# Fitting an antibody to the acidic face of an acyl carrier protein

How does an antibody grip a surface crowded with carboxylates? Glutamate and aspartate are well solvated by water, so a binder that covers them must supply salt bridges or hydrogen bonds in return. That is the problem posed by this largely helical site on an acyl carrier protein from Bdellovibrionota.

Target sequence: MVQEELISKINVTLSEEFELPIEKLTSEAHLVDDLGLDSLDAVDMLVHIEDELGMKLDVEKVQHARTLGDIYKLIGEVSSDSN

Starting antibody Fv: VH: QVQLVQSGAEVKKPGSSVKVSCKASGYTFSNYRVHWVRQAPGQGLEWIGYIKLVLDSIEYNQKFKDKATITADESTNTAYMELSSLRSEDTAVYYCARLSGRSRYWGQGTLVTVSS VL: DIQMTQSPSTLSASVGDRVTITCSASSSVLFLHWYQQKPGKAPKLLIYTASRRQSGVPARFSGSGSGTEFTLTISSLQPDDFATYYCHQSLRHSQTFGQGTKVEVK

Modelled complex:
């Protein structure tokens, strides 16, 4: 599934750039409380994901995301438009 | 403790090749890019390329595409860079490095000297 | 390829001076980092993502800028700060270093 492949690439990218254990990267993970990512990290996360996947995301929607699952939803919306 | 330990200095003749190794420890080797960077005597840093095993991703600076070959062996946590058709201007210290995340790690450097 | 040009190439300064080094990119840069290098040593990261100070780096080092123009500032130069400084960009798996700025004793 293209969606599951995108999630895998997101998780590998975030694991490398934020030095997070891959097993902590789940849909339910809270960006702040579980992953320790602050508001500046949200912008960095956006840029790394866009760079890795070759897509554009809405910066305000990324900044309002609470969980990693919220990020997956945003990426799924952009990706499914191209399929 | 993250460490990148490189093979020792090499003296080579023009036209030959050299293979520099970079053994990683203290982290999940396949999950991070291993970059190669060179620095000629008295000169600045030049990026050569990287490998990231988990994505089967290899990228080269266009300048080095016909000069350098980057490989890695996950079973030994070792990255390699081979330089071909060596010329005197390839004399430099060659670094492997982890240039991602919030921490950066550099190998100690490998001096490659190309002289007649 | 993105060209990274540092200014100045060499800077003579005294202990206590405010030092500013600039890095100009030929096109917009997503990630800009600053490294310090002393002779015979590997580069050491000072600033990542334009303005974030690496752990263990003194507060006198700061970075700013976005897009194509970036600065590294040393608010009060110390003896340990005489070194060469490099900016570094990492756009879409590509890496470019500036040519370096040598900060030397006046």
């Amino acid at each position: 599934m293209v969606q599951e492949e995108l999630i895998s690439k997101i998780n590998v990218t975030l694991s490398e750039e934020f030095e997070l254990p891959i097993e902590k990267l789940t849909s339910e993970a809270h960006l702040v409380d579980d992953l320790g990512l602050d508001s500046l990290d949200a912008v960095d996360m956006l840029v790394h994901i866009e760079d890795e996947l070759g897509m554009k995301l809405d910066v305000e929607k990324v900044q309002h995301a609470r969980t990693l699952g919220d990020i997956y939803k945003l990426i799924g919306e952009v990706s499914s438009d191209s399929n | 403790q993250v460490q990148l330990v490189q093979s020792g200095a090499e003296v080579k003749k023009p036209g030959s090749s050299v293979k520099v190794s970079c053994k990683a420890s203290g982290y999940t080797f396949s999950n991070y890019r291993v970059h190669w960077v060179r620095q000629a005597p008295g000169q600045g840093l030049e990026w050569i390329g990287y490998i990231k095993l988990v994505l089967d991703s290899i990228e080269y600076n266009q300048k080095f595409k016909d000069k350098a070959t980057i490989t890695a062996d996950e079973s030994t946590n070792t990255a390699y860079m081979e330089l071909s058709s060596l010329r005197s201007e390839d004399t430099a210290v060659y670094y492997c490095a982890r240039l991602s995340g919030r921490s950066r790690y550099w190998g100690q450097g490998t001096l490659v000297t190309v002289s007649s | 390829d993105i060209q990274m040009t540092q200014s100045p190439s060499t800077l003579s300064a005294s202990v206590g001076d405010r030092v500013t080094i600039t890095c100009s990119a030929s096109s917009s840069v997503l990630f800009l980092h600053w490294y310090q290098q002393k002779p015979g040593k590997a580069p050491k990261l000072l600033i990542y993502t334009a303005s974030r100070r690496q752990s263990g780096v003194p507060a006198r080092f700061s970075g700013s800028g976005s897009g194509t123009e970036f600065t590294l500032t040393i608010s009060s130069l110390q003896p340990d700060d005489f070194a060469t400084y490099y900016c570094h960009q990492s756009l879409r798996h590509s890496q470019t270093f500036g040519q370096g700025t040598k900060v030397e004793v006046k």

Every structure and outcome here is a computed prediction, with no measured affinity behind it. Binder residues are marked VH or VL and numbered sequentially along each chain. Each trial mutates the incumbent, the best design so far.

## 1. VH Leu55Arg and Ser100His

Do VH Leu55Arg and Ser100His weaken or strengthen the association with the target?

They are predicted to weaken it greatly. In the starting design, VH Leu55 in CDR-H2 rests against target Val12, and VH Ser100 in CDR-H3 hydrogen-bonds to target Glu16. The variant has no reliable pose, so its contacts are unknown. Either a charge beside the valine or a ring replacing the small serine could be responsible.

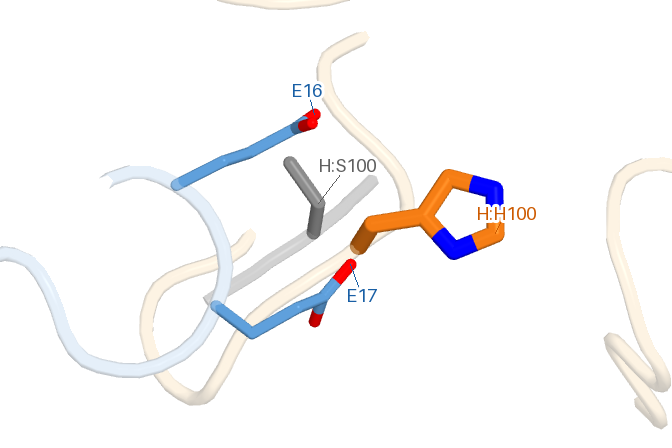
VH Ser100His overlaid on the incumbent's pose, with the old side chain gray, the new one orange, and target Glu16 and Glu17 blue. Only one of the repeated predictions is pictured each time, with dashes for its possible hydrogen bonds; the text counts only contacts that most of the models share.

## 2. VH Tyr32Arg and Gly101Leu

Do VH Tyr32Arg and Gly101Leu leave binding unchanged?

No, predicted binding falls sharply. VH Tyr32 in CDR-H1 lies against target Glu16, while the backbone of VH Gly101 in CDR-H3 hydrogen-bonds to target Glu17. The variant cannot be placed with confidence. Leucine may crowd that close backbone approach, or arginine may be a poor substitute for the ring despite its complementary charge.

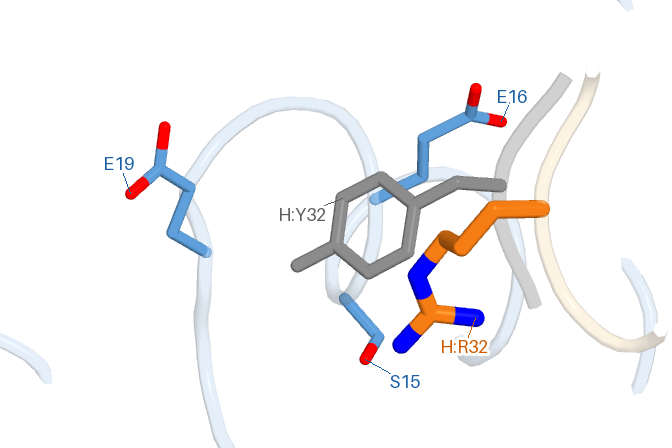
VH Tyr32Arg overlaid on the incumbent's pose, near target Ser15, Glu16 and Glu19.

## 3. VH Asn31Trp, Lys52Ile and Gly101Ser

Say we put VH Asn31Trp, Lys52Ile and Gly101Ser into the binder. Gain, loss, or no real change?

A predicted gain, and this becomes the incumbent. In CDR-H1, VH Asn31 only grazes the target, whereas tryptophan covers target Asn11, Val12 and Ile22. In CDR-H2, VH Lys52Ile trades a salt bridge with target Glu16 for packing against target Val12. VH Ser101 keeps the backbone bond to target Glu17 and adds hydrogen bonds to target Glu17 and His48.

Nearby, CDR-H1 gains packing, while CDR-H3 loses hydrogen bonds to target Glu16 and Glu19. Burying nonpolar surface and adding the serine's bonds plausibly outweigh the losses, though no single mutation can take the credit.

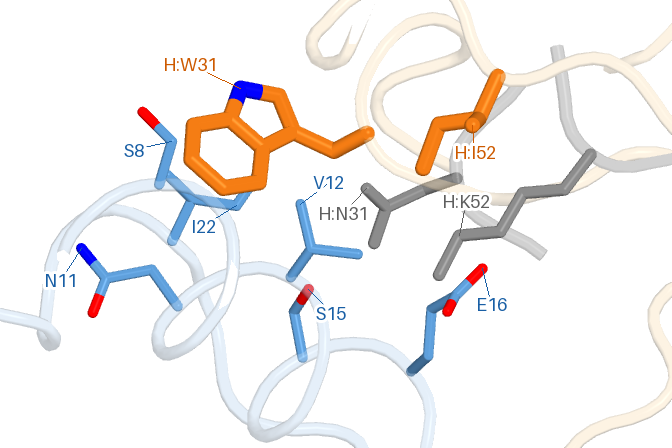
VH Asn31Trp and Lys52Ile with target Ser8, Asn11, Val12, Ser15, Glu16 and Ile22.

## 4. VH Arg104Ala and VL Leu91Ser

Are VH Arg104Ala and VL Leu91Ser likely to harm binding?

No, they are predicted to help, and both carry forward. VH position 104 in CDR-H3 makes no lasting target contact with either side chain, and VL position 91 in CDR-L3 only brushes target Asp51 before and after. Elsewhere, VH Trp31 and Tyr32 gain contacts with target Ser15, and VH Arg98 forms a salt bridge with target Glu19. The mutated residues' own contacts do not explain the benefit, which may come from how the loops settle.

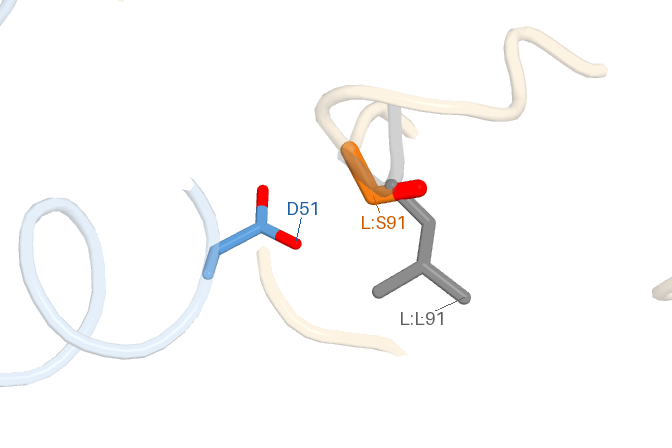
VL Leu91Ser beside target Asp51.

## 5. VH Ser100Asn with VL Leu30Tyr and Phe31Trp

Does combining VH Ser100Asn with VL Leu30Tyr and Phe31Trp weaken or strengthen the association?

It greatly weakens the modelled association. In the incumbent, VH Ser100 touches target Glu17. In CDR-L1, VL Leu30 meets target Asp51, and VL Phe31 lies on target Val47 and His48. All the replacements are larger, which suggests crowding, but no dependable pose emerges to show it.

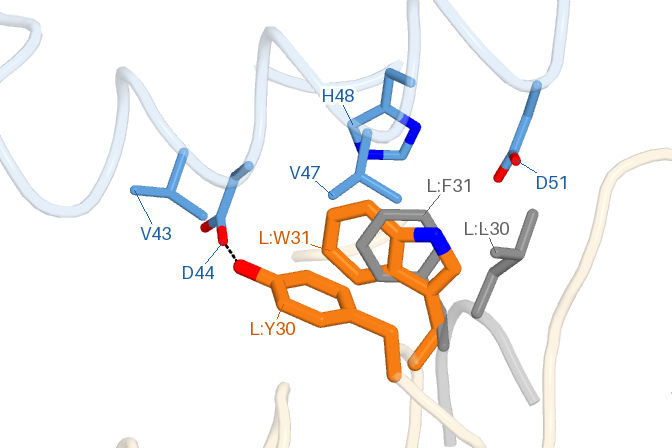
VL Phe31Trp and Leu30Tyr with target Val43, Asp44, Val47, His48 and Asp51.

## 6. VH Thr28Asp

Does VH Thr28Asp leave binding unchanged?

No, computed binding drops steeply. VH Thr28 in CDR-H1 sits against target Ile22, and this mutation alone leaves the pose uncertain. Aspartate removes threonine's methyl group and brings a negative charge to a nonpolar contact on an acidic protein, probably a poor match on both grounds.

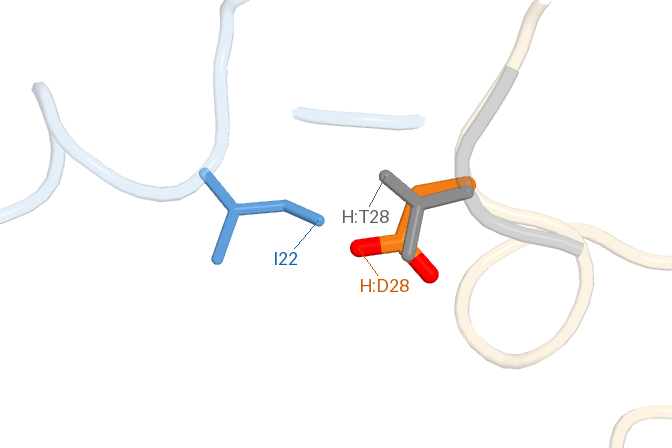
VH Thr28Asp overlaid on the incumbent's pose, beside target Ile22.

## 7. VH Trp31Phe, Arg33Tyr and Ser100Lys

Suppose the binder carries VH Trp31Phe, Arg33Tyr and Ser100Lys. Gain, loss, or no real change?

A large predicted loss. VH Arg33 in CDR-H1 forms salt bridges with target Glu16 and Glu52, which tyrosine cannot reproduce. Phenylalanine offers less surface to target Val12 and Ile22, and lysine may be too long for the spot beside target Glu17. The lost salt bridges are a natural suspect, but there is no trustworthy pose and the effects cannot be separated.

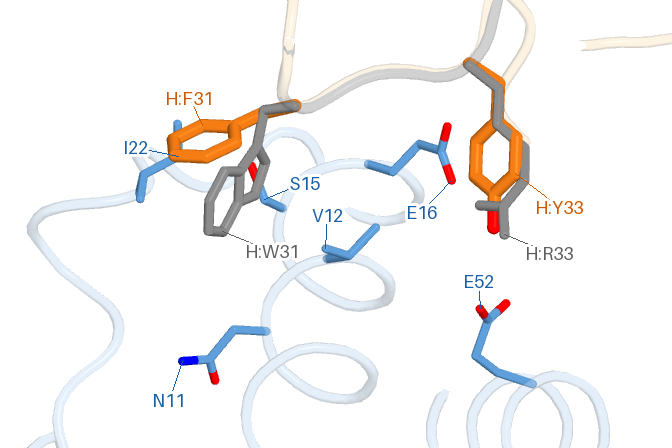
VH Trp31Phe and Arg33Tyr overlaid on the incumbent's pose, near target Val12, Glu16, Ile22 and Glu52.

## 8. VH Trp31Asn, Ser100Gly and Ser101Gly

Are VH Trp31Asn, Ser100Gly and Ser101Gly likely to be harmful?

Yes, they are predicted to be very harmful, and no clear binding mode remains. They remove the VH Trp31 ring from target Val12 and Ile22, the VH Ser100 side chain from target Glu17, and the VH Ser101 hydroxyl from target Glu17 and His48. Any of these losses might matter.

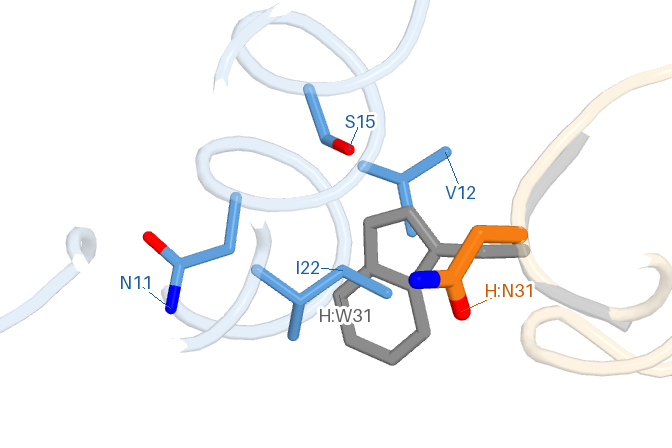
VH Trp31Asn overlaid on the incumbent's pose, near target Asn11, Val12, Ser15 and Ile22.

## 9. VH Trp31Asn and Ser101Gly with VL Leu30Asn

Do VH Trp31Asn and Ser101Gly, together with VL Leu30Asn, weaken or strengthen the association?

They weaken it severely in the prediction, leaving the pose unresolved. The same ring and hydroxyl disappear, and a polar amide replaces the leucine against target Asp51. Keeping VH Ser100 does not rescue this variant, which casts suspicion on the mutations shared with trial 8 without clearing VL Leu30Asn.

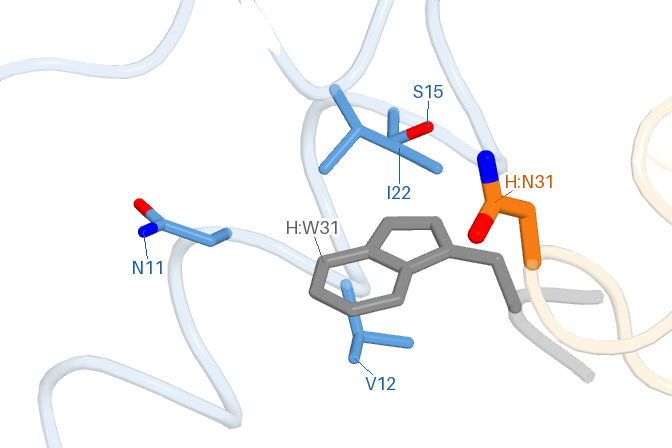
VH Trp31Asn superimposed on the incumbent, with target Asn11, Val12, Ser15 and Ile22.

## 10. VH Ser100Gly

Does VH Ser100Gly alone leave binding unchanged?

No, predicted binding goes up, making this the incumbent. Serine presses against target Glu17, whereas glycine only skims target Glu16 and Glu17. VH Trp31 shifts its contact from target Ser15 to Ser8, and VH Ser103 settles against target Glu19. VH Tyr32 loses its hydrogen bond to target Ser15, as does VL Arg92 to the backbone of target Asp51.

Glycine's small size or flexibility may let CDR-H3 seat more comfortably. That fits the poor results of variants with histidine, asparagine or lysine here, although each carries other mutations. It also suggests that trial 8 hides a helpful mutation in a damaging combination.

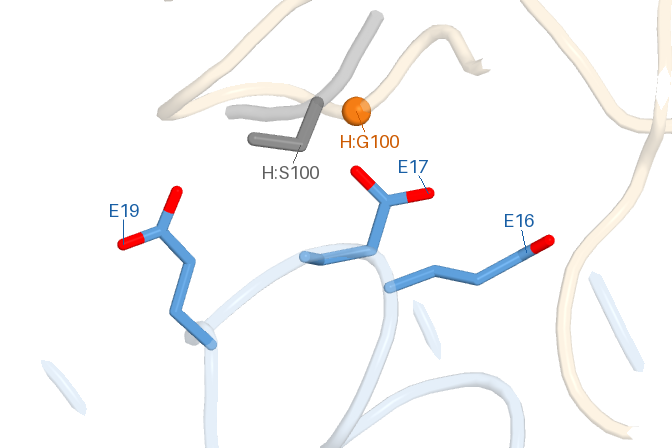
VH Ser100Gly with target Glu16, Glu17 and Glu19.

## 11. VH Tyr32Trp and VL Arg92Gln

Say we introduce VH Tyr32Trp and VL Arg92Gln. Gain, loss, or no real change?

A heavy loss in computed binding. VH Tyr32 lies along target Ser15 and Glu16, while VL Arg92 in CDR-L3 packs against and hydrogen-bonds to target Asp51 and Glu52. Glutamine would ease repulsion from nearby target Lys9, but it gives up a positive charge beside those acids. Tryptophan may also overfill the tyrosine's space. With no reliable pose, both explanations stay open.

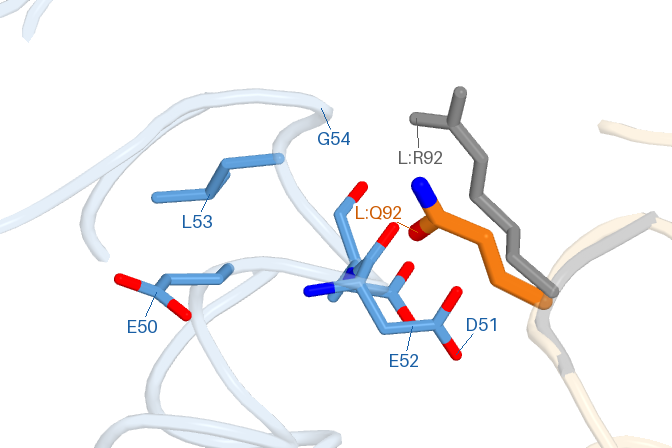
VL Arg92Gln overlaid on the incumbent's pose, near target Glu50 through Gly54.

## 12. VH Trp31Ser

Is VH Trp31Ser likely to harm binding?

Yes, predicted binding is weaker. Tryptophan spans target Ser8, Asn11, Val12 and Ile22, while serine scarcely reaches the last two. A new hydrogen bond from VH Tyr105 to target Glu19 does not make up the difference. This single mutation isolates the value of the tryptophan, which probably lies in covering a nonpolar patch.

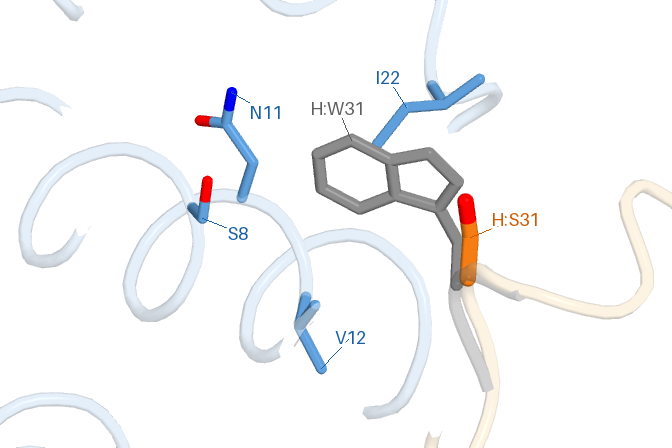
VH Trp31Ser with target Ser8, Asn11, Val12 and Ile22.

## 13. VH Trp31Ile and Ser101Leu with VL Phe31His

Does the variant with VH Trp31Ile, VH Ser101Leu and VL Phe31His associate more weakly or more strongly?

Much more weakly, by prediction, and its placement is uncertain. Isoleucine is nonpolar but lacks tryptophan's breadth over target Val12 and Ile22. Leucine cannot make serine's side-chain hydrogen bonds to target Glu17 and His48, and histidine offers target Val47 a more polar ring than phenylalanine does. Each could contribute.

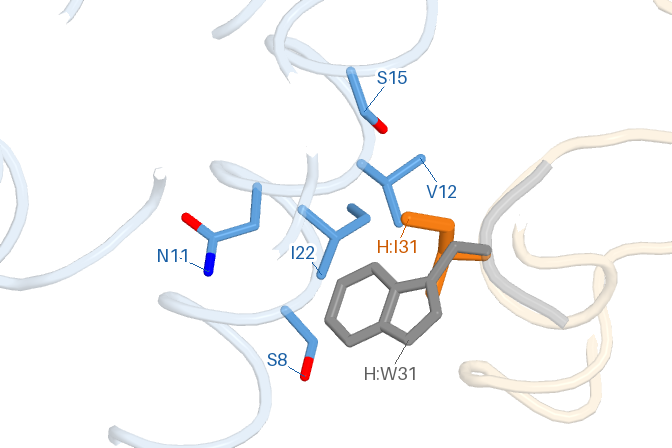
VH Trp31Ile overlaid on the incumbent's pose, near target Ser8, Asn11, Val12, Ser15 and Ile22.

## 14. VH Val54Thr

Does VH Val54Thr leave binding unchanged?

No, modelled binding falls a long way. VH Val54 in CDR-H2 lightly touches target Val12, and the similarly shaped but polar threonine holds no steady contact. VH Trp31 also loses its packing with target Ser8, as does VH Ser103 with target Glu19. The hydroxyl may disturb a nonpolar cluster, but these small changes do not explain so large a drop.

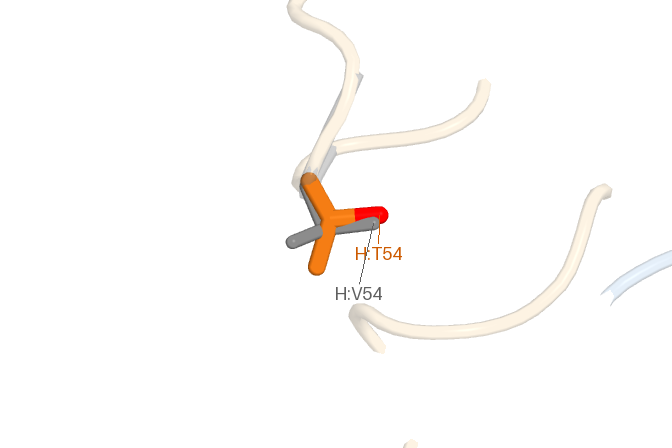
VH Val54Thr with the incumbent overlaid on the new pose and no target residue close enough to draw.

## 15. VH Trp31Asn and Ser101Gly with VL Gln54Ala

Suppose we combine VH Trp31Asn and Ser101Gly with VL Gln54Ala. Gain, loss, or no real change?

A large predicted loss, with no convincing pose. VL Gln54 in CDR-L2 has no stable target contact to lose. The likelier cause, as in trials 8 and 9, is removing both the ring over target Val12 and Ile22 and the hydroxyl bonded to target Glu17 and His48.

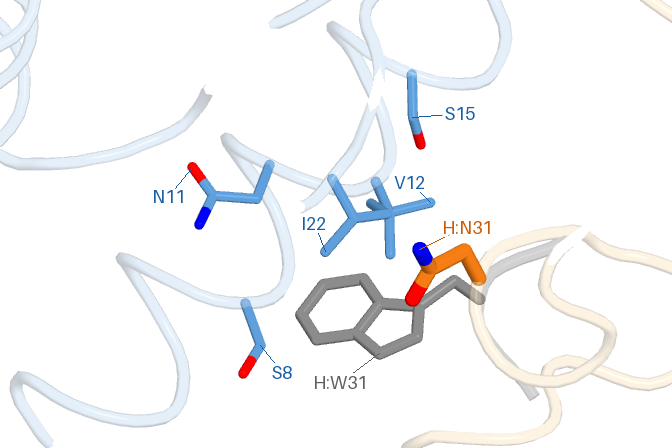
VH Trp31Asn overlaid on the incumbent's pose, near target Ser8, Asn11, Val12, Ser15 and Ile22.

## What does this target want from a binder?

The best design comes from trial 10 and is predicted to bind far better than the start. It carries VH Asn31Trp, Lys52Ile, Ser100Gly, Gly101Ser and Arg104Ala, plus VL Leu91Ser.

Final sequence: VH: QVQLVQSGAEVKKPGSSVKVSCKASGYTFSWYRVHWVRQAPGQGLEWIGYIILVLDSIEYNQKFKDKATITADESTNTAYMELSSLRSEDTAVYYCARLGSRSAYWGQGTLVTVSS VL: DIQMTQSPSTLSASVGDRVTITCSASSSVLFLHWYQQKPGKAPKLLIYTASRRQSGVPARFSGSGSGTEFTLTISSLQPDDFATYYCHQSSRHSQTFGQGTKVEVK

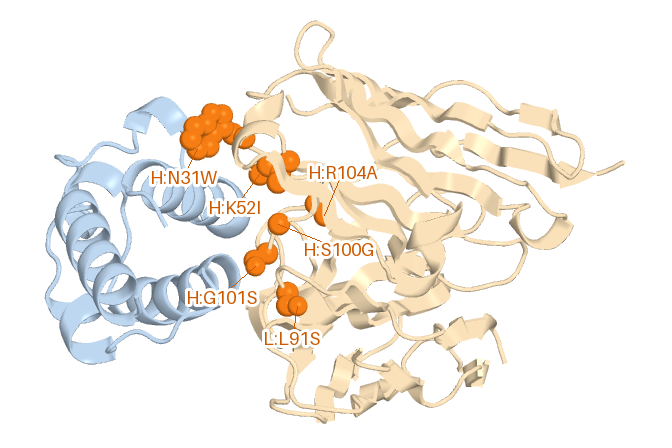
The final complex, with the target pale blue, the binder pale orange, and side chains that differ from the start as orange spheres.

The predictions favor nonpolar cover for the target's small hydrophobic patches. VH Trp31 supplies a broad ring over target Val12 and Ile22, with VH Ile52 and Leu55 joining it at the valine, while VL Phe31 covers target Val47 and His48.

Around these patches, the favored design meets acids with arginines: VH Arg33 with target Glu16 and Glu52, VH Arg102 with target Asp41, VL Arg52 with target Asp44, and VL Arg92 with target Asp51 and Glu52. CDR-H3 fares best with glycine at VH position 100, while the hydroxyls of VH Ser101 and Ser103 reach target Glu17, His48 and Glu19.

The clearest things to avoid, each predicted to weaken binding on its own, are aspartate at VH position 28, serine at VH position 31 and threonine at VH position 54. Combined mutations argue less directly against bulk at VH positions 100 and 101, and against replacing VH Arg33 or VL Arg92. Every variant that introduces arginine or lysine also fares far worse, so even on this acidic surface the predictions give no support to simply adding positive charge.